Client: The target is an Immunity 51 family protein from Paenibacillaceae: MSDWLDERLEQGLIVSENGGLRFTDEAAAEVIAQLQSEAAADGRGGDDSAPEEALAPFKLIVHDNGASVILNVGEYKEALFRSREDEGFEGSGYDWASLAAVFLKERMPELSGVVKLDPEGSMFCAYADDREAIVRFARAFKAACEDDALIQDLFSRAELD

The starting binder is a 63-residue minibinder: NKFTEKKKISEFKDIVEQLIKEYEKKAEKIRKRSKSPNAEQIIKALLPELLEKIEQAQRKIFN

Structure prediction before any mutation:
């Protein structure tokens, strides 16, 4: 459970009701006011978010002890995974990890012991203690995904599980 | 008109509750299946995406 959600539950802005979560009318108004205030503050752009934009739809997350790159699956390159749908590929985070494993082995073998894969069904995830390694991986893997011929070739060797 | 505003606030609230529910389900899947030490940091890093979706819903409903 995220700290953000727990705080709103403690404040009574979000209530647990009938097996779900629900905003109060007052909480909705406060969320609107907060979002309008944050949008005005966000107009100051100019931090290092540009590398994150170049990686879209992959997102880079910097940790105290490394970094992760994630992808919410289901849209990006869905047609690629559908080309082997009869074999059982669904485009899940596990299928994305299978593709990334082929990419690491064949195109960036020096990172195979450094970059680790930690997917779940709705999310691809790769992480490393070495931030530079994960940034290099993320940029190269995104570029490979944008090269239709390359990514189709790599995917032809991906294994289920 | 206050009746129209009340309906828009109710609609926004329903959408936000759905978005929070989806976020919480994703967070729980990450906690349950993640093998890395970074699960909670990844979950927290997804919170700006939730807030952005809430903002987009707000703009759509209230213009």
């Amino acid at each position: 459970m995220s700290d953000w959600l727990d705080e709103r539950l403690e404040q009574g802005l979000i209530v647990s009701e009938n097996g779900g979560l629900r905003f109060t009318d007052e909480a909705a108004a406060e969320v609107i006011a907060q979002l309008q205030s944050e949008a005005a503050a966000d107009g100051r752009g100019g931090d290092d978010s540009a590398p994150e934009e170049a990686l879209a739809p992959f997102k880079l997350i910097v940790h105290d002890n490394g970094a992760s790159v994630i992808l919410n699956v289901g849209e990006y390159k869905e047609a690629l995974f559908r080309s082997r749908e009869d074999e059982g590929f669904e485009g899940s985070g596990y299928d994305w990890a299978s593709l990334a494993a082929v990419f690491l082995k064949e195109r960036m073998p020096e990172l195979s012991g450094v970059v680790k894969l930690d997917p779940e069904g709705s999310m691809f995830c790769a992480y490393a203690d070495d931030r530079e390694a994960i940034v290099r991986f993320a940029r190269a893997f995104k570029a490979a995904c944008e090269d239709d011929a390359l990514i189709q070739d790599l995917f032809s060797r991906a294994e289920l599980d | 008109n206050k009746f129209t505003e009340k309906k828009k606030i109710s609609e926004f609230k329903d959408i936000v509750e759905q978005l929070i529910k989806e976020y919480e389900k994703k967070a729980e899947k990450i906690r349950k299946r993640s093998k890395s030490p970074n699960a909670e940091q990844i979950i927290k890093a997804l919170l700006p995406e939730l807030l952005e979706k809430i903002e987009q819903a707000q703009r759509k409903i209230f213009n």

What is the site like?

Consultant: It spans target strands carrying I61, I70 and Y127, loops carrying H63, D118 and E120, and helices carrying W4 and L35. All structures and outcomes here are computed predictions, and real binding may differ. The starting binder, our first template, has no reliably predicted placement.

Client: Should N to H at position 38 make it bind worse than the template?

Consultant: No, it is predicted to bind better. The binder now settles into place, with this loop histidine against target H63, N65 and Y127. Its ring probably suits those aromatic neighbours better than a small amide does. This mutant becomes the template.

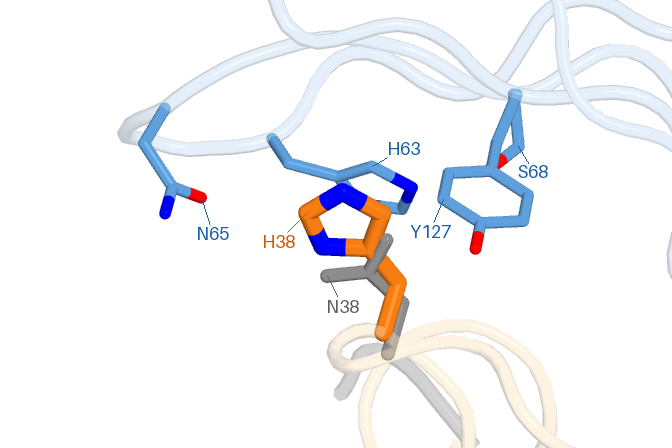
N to H at position 38, with the old side chain gray, the new one orange, and target H63, N65, S68 and Y127 blue. In every panel, a dashed line is a polar contact in that particular model; the text counts only contacts that most of the models share.

Client: Would it bind better or worse after S to L at position 36?

Consultant: Far worse, by prediction. The loop serine rests against target D118 and Y127, and its backbone hydrogen-bonds to D118. With leucine, no dependable pose emerges, perhaps because the spot is too cramped. We keep serine.

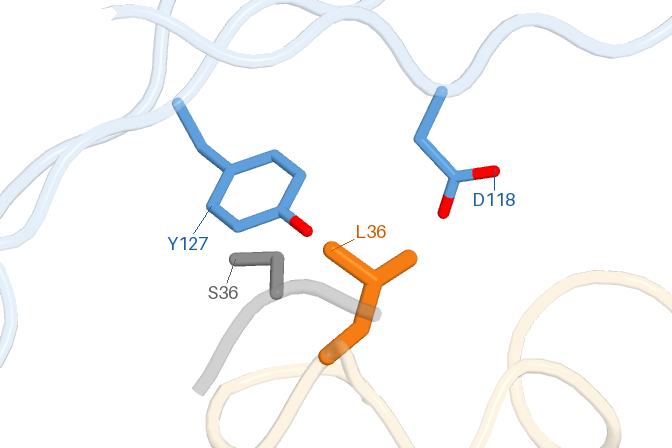
S to L at position 36, near target D118 and Y127.

Client: Do I to T at position 20 and E to Y at position 49 make a better or worse binder?

Consultant: A better one, in the model. In the first helix, threonine gives up isoleucine's packing on target L5, L21 and F23. In the second, tyrosine lies against target N72, where glutamate made a hydrogen bond. Binder K26, A45 and L46 gain contacts, while S36 and I54 each lose one. Neither edit can be credited alone, and both join the template.

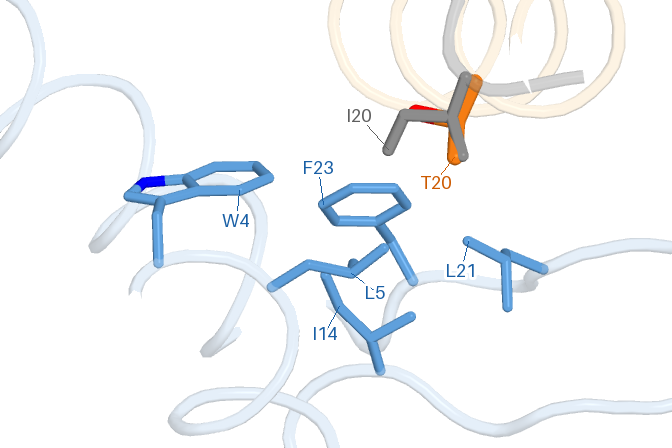
I to T at position 20, near target L5, L21 and F23.

Client: Does E to R at position 55 make it stickier?

Consultant: No, it should be about equally sticky. Neither side chain on the second helix holds a lasting contact with the target, which likely explains why reversing the charge matters little. The template stands.

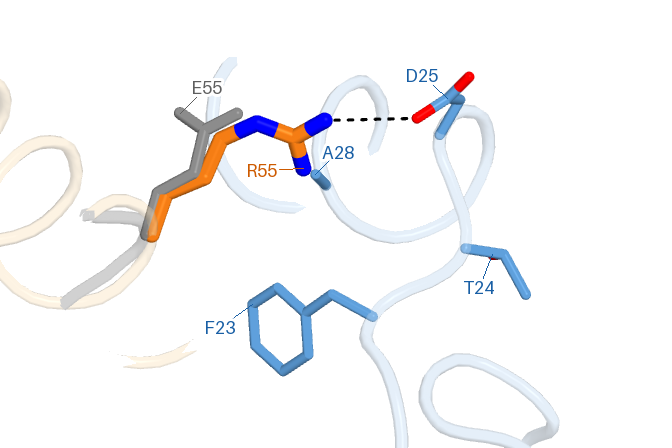
E to R at position 55, near target F23, T24 and D25.

Client: How do I to H at position 42 and E to I at position 55 affect the favourability of binding?

Consultant: It is predicted to go down. In the second helix, histidine keeps isoleucine's packing on target S68 and M123, reaches I70 and hydrogen-bonds to S68. Position 55 still makes no lasting contact. Other contacts form, but binder K26 loses its hydrogen bonds to target S122, and binder H38 leaves target Y127. Those losses may outweigh the gains, and neither edit is kept.

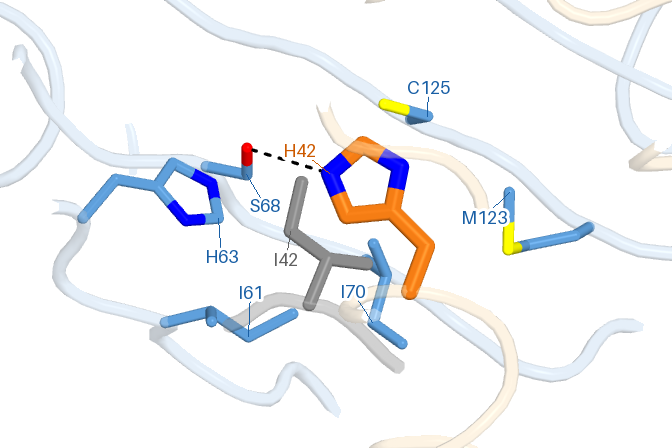
I to H at position 42, near target S68, I70 and M123.

Client: Explain what K to R at position 29 does.

Consultant: It enhances predicted binding. Lysine on the first helix has no steady partner, whereas arginine forms a salt bridge with target E120 and a hydrogen bond with S122. The charge is the same, so the broader guanidinium group is the likely advantage. Arginine enters the template.

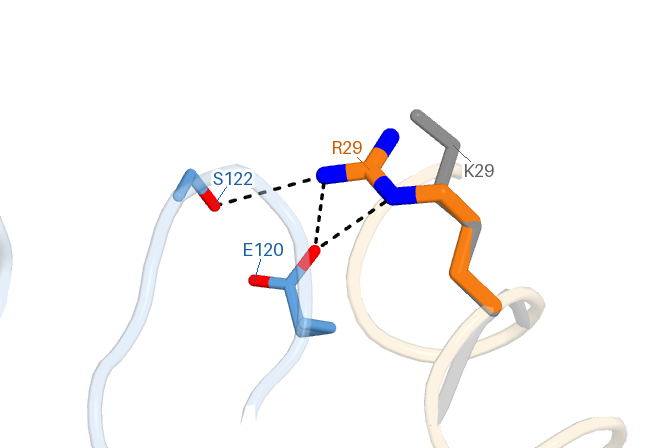
K to R at position 29, near target E120 and S122.

Client: Should L to I at position 51 weaken binding?

Consultant: No, it is expected to match the template, roughly. Leucine on the second helix makes no consistent contact, and isoleucine only grazes target W4 and L35, apparently too little to matter. Leucine stays.

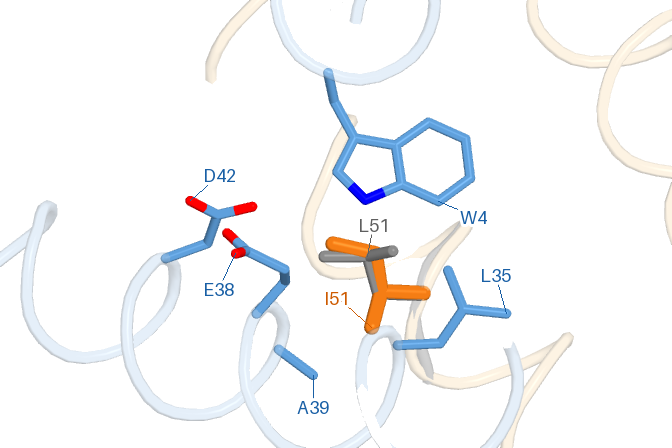
L to I at position 51, near target W4 and L35.

Client: Better or worse after S to T at position 36 and Y to F at position 49?

Consultant: Far worse, the model suggests. Threonine still touches target Y127 and adds a backbone hydrogen bond to D118, while phenylalanine keeps tyrosine's packing on target K59 and N72. Yet the binder shifts. Its L46 reaches target I70, but its H38 loses target Y127 and its A45 loses a backbone bond to target K59. The local contacts don't explain so large a drop, and both edits are discarded.

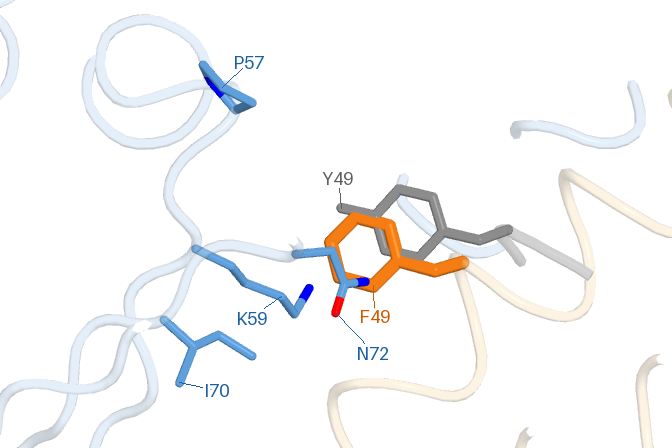
Y to F at position 49, near target K59 and N72.

Client: How do you assess K to E at position 13 with P to E at position 37?

Consultant: A much worse binder, as modelled. K13 on the first helix has no regular target contact, while P37 in the loop rests on target Y127. The mutant has no trustworthy placement. Losing the rigid proline or adding negative charge near an acidic target could be responsible. The template is unchanged.

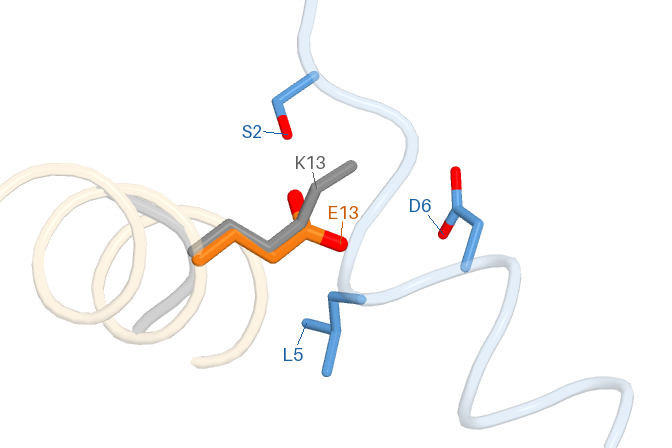
K to E at position 13, near target S2, L5 and D6.

Client: Do R to M at position 33 and L to M at position 51 make it stickier?

Consultant: No, far less sticky in the prediction. R33 on the first helix only brushes target Y94 and D118, and L51 holds no contact, yet the mutant fails to dock convincingly. Such sparse contacts leave the result unexplained. We take neither edit.

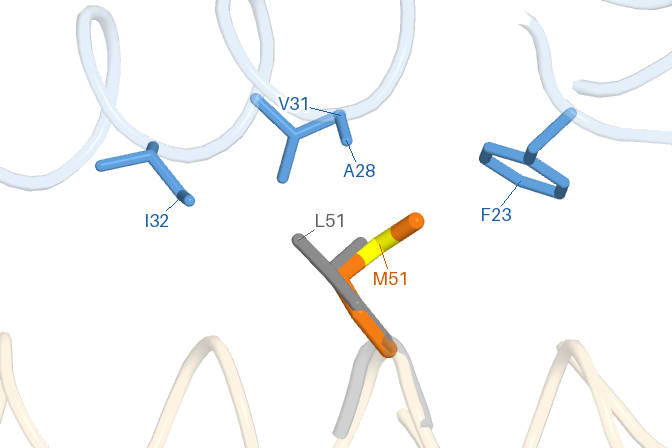
L to M at position 51, near target F23, V31 and I32.

Client: What happens to the favourability of binding with K to E at position 26 and L to M at position 47?

Consultant: The computed favourability falls sharply. K26 on the first helix forms a salt bridge with target E120, hydrogen-bonds to N72 and S122, and packs against M123. Glutamate loses all this and puts a negative charge beside E120. On the second helix, methionine trades leucine's packing on target L35 for a faint touch on M1. Repulsion is a plausible cause, though the edits aren't separated. Both are rejected.

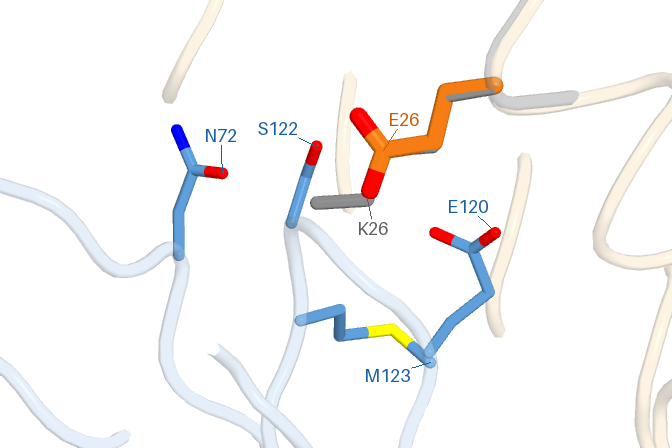
K to E at position 26, near target N72, E120, S122 and M123.

Client: Explain what S to L at position 36 does on the present template.

Consultant: It again severely impairs predicted binding. Serine sits against target Y127, and leucine leaves the binder without a credible pose. The intervening gains evidently don't compensate, so serine remains.

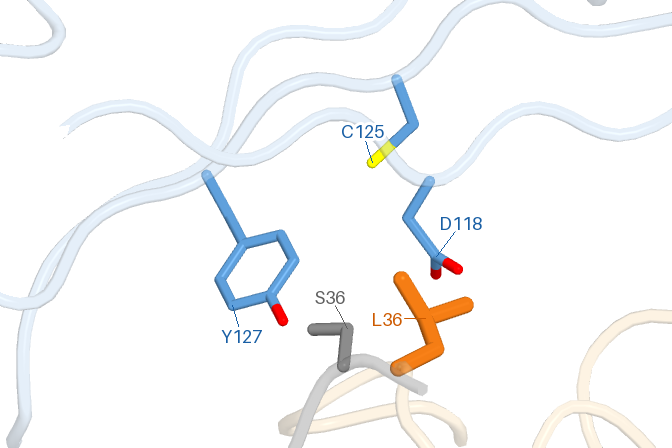
S to L at position 36, near target D118, C125 and Y127.

Client: Should L to Q at position 46 with L to I at position 51 bind worse than the template?

Consultant: No, the prediction is better. On the second helix, glutamine exchanges leucine's packing on target M123 for a hydrogen bond to N72, and I51 now packs against target L35. Binder F12 gains target F23, while binder A45 loses its backbone bond to target K59. Since the isoleucine alone changed little, glutamine probably contributes, by itself or in combination. This is the new template.

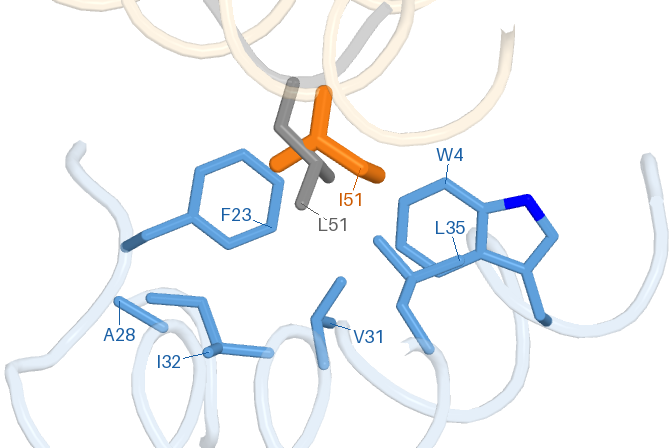
L to I at position 51, near target W4, F23 and L35.

Client: Better or worse after E to L at position 24 and S to A at position 36?

Consultant: Predicted to be far worse. E24 on the first helix scarcely meets target M1, whereas S36 lies against target D118 and Y127. The mutant has no reliable pose. Alanine is small, so serine's hydroxyl may matter as well as its size, but the other edit could be responsible. Neither carries forward.

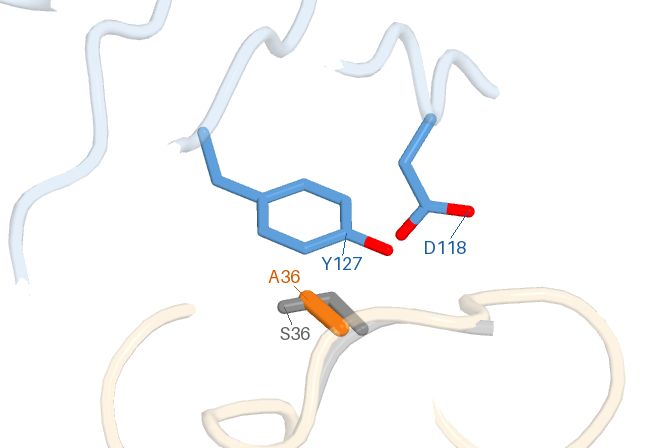
S to A at position 36, near target D118 and Y127.

Client: Does R to Y at position 29 make a better or worse binder?

Consultant: A worse one, by prediction. Tyrosine leans on target E120 but loses the salt bridge and the hydrogen bond to S122. The binder shifts, and its K26 and I30 come off target M123. A neutral ring seems a poor substitute for charge pairing, so arginine stays.

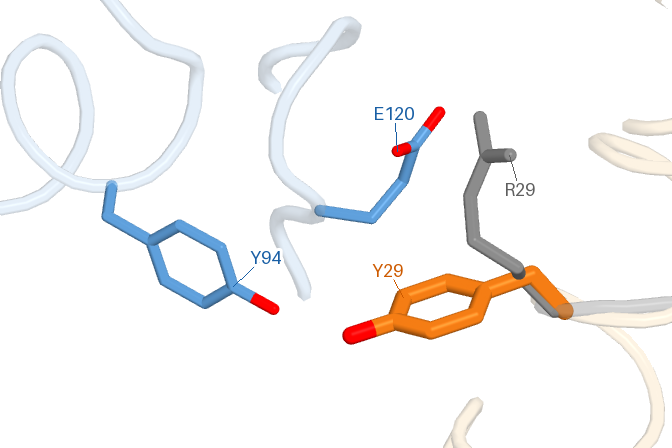
R to Y at position 29, near target Y94 and E120.

Client: Does S to G at position 34 make it stickier?

Consultant: No, it is modelled as less sticky. This loop serine hydrogen-bonds to target D118, which glycine hardly reaches. Binder S36 gains a backbone bond to that aspartate, apparently not enough to compensate. The template stands.

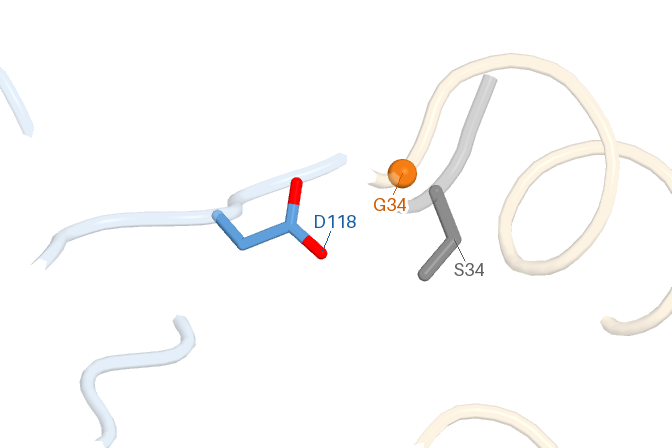
S to G at position 34, near target D118.

Client: How does S to R at position 34 affect the favourability of binding?

Consultant: It is expected to go down. Despite its positive charge, arginine finds no lasting target contact, the hydrogen bond to target D118 disappears, and the binder shifts. As with glycine, losing that short polar link probably matters. We keep serine.

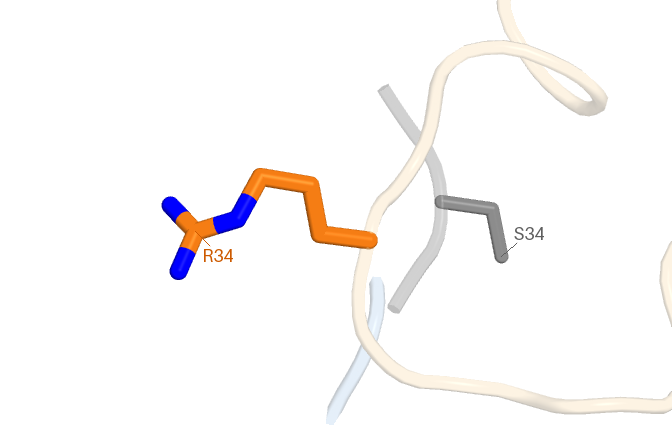
S to R at position 34, with no target residue close enough to be drawn.

Client: Which design is best overall?

Consultant: The template carrying T20, R29, H38, Q46, Y49 and I51. It is predicted to bind far better than the start, with a confidently modelled interface: NKFTEKKKISEFKDIVEQLTKEYEKKAERIRKRSKSPHAEQIIKAQLPYLIEKIEQAQRKIFN

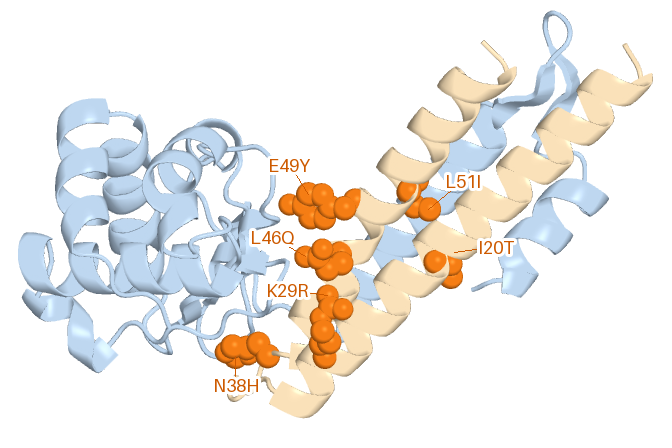
The whole final complex, with the target pale blue, the binder pale orange, and side chains that differ from the start as orange spheres.

Client: What does this target want from a binder?

Consultant: The predictions favor positive side chains at binder positions 26 and 29, facing target E120 and S122, with arginine preferred at 29. In the binder's loop they favor serines at 34 and 36 beside target D118, followed by proline and histidine against target Y127. Near target N72, the best design places glutamine at 46 and tyrosine at 49.

Hydrophobic packing surrounds these contacts: binder I30 and I42 meet target M123, while binder I9, F12, I51 and I54 meet target L21, F23, L35 and W4, respectively. Binder Q41 also hydrogen-bonds to target H63, and binder K44 pairs with target D42, though neither position is varied here.

The predictions argue against bulk at 36, losing the hydrogen bond at 34, removing the charge at 29 and, less certainly, placing an acidic side chain beside target E120.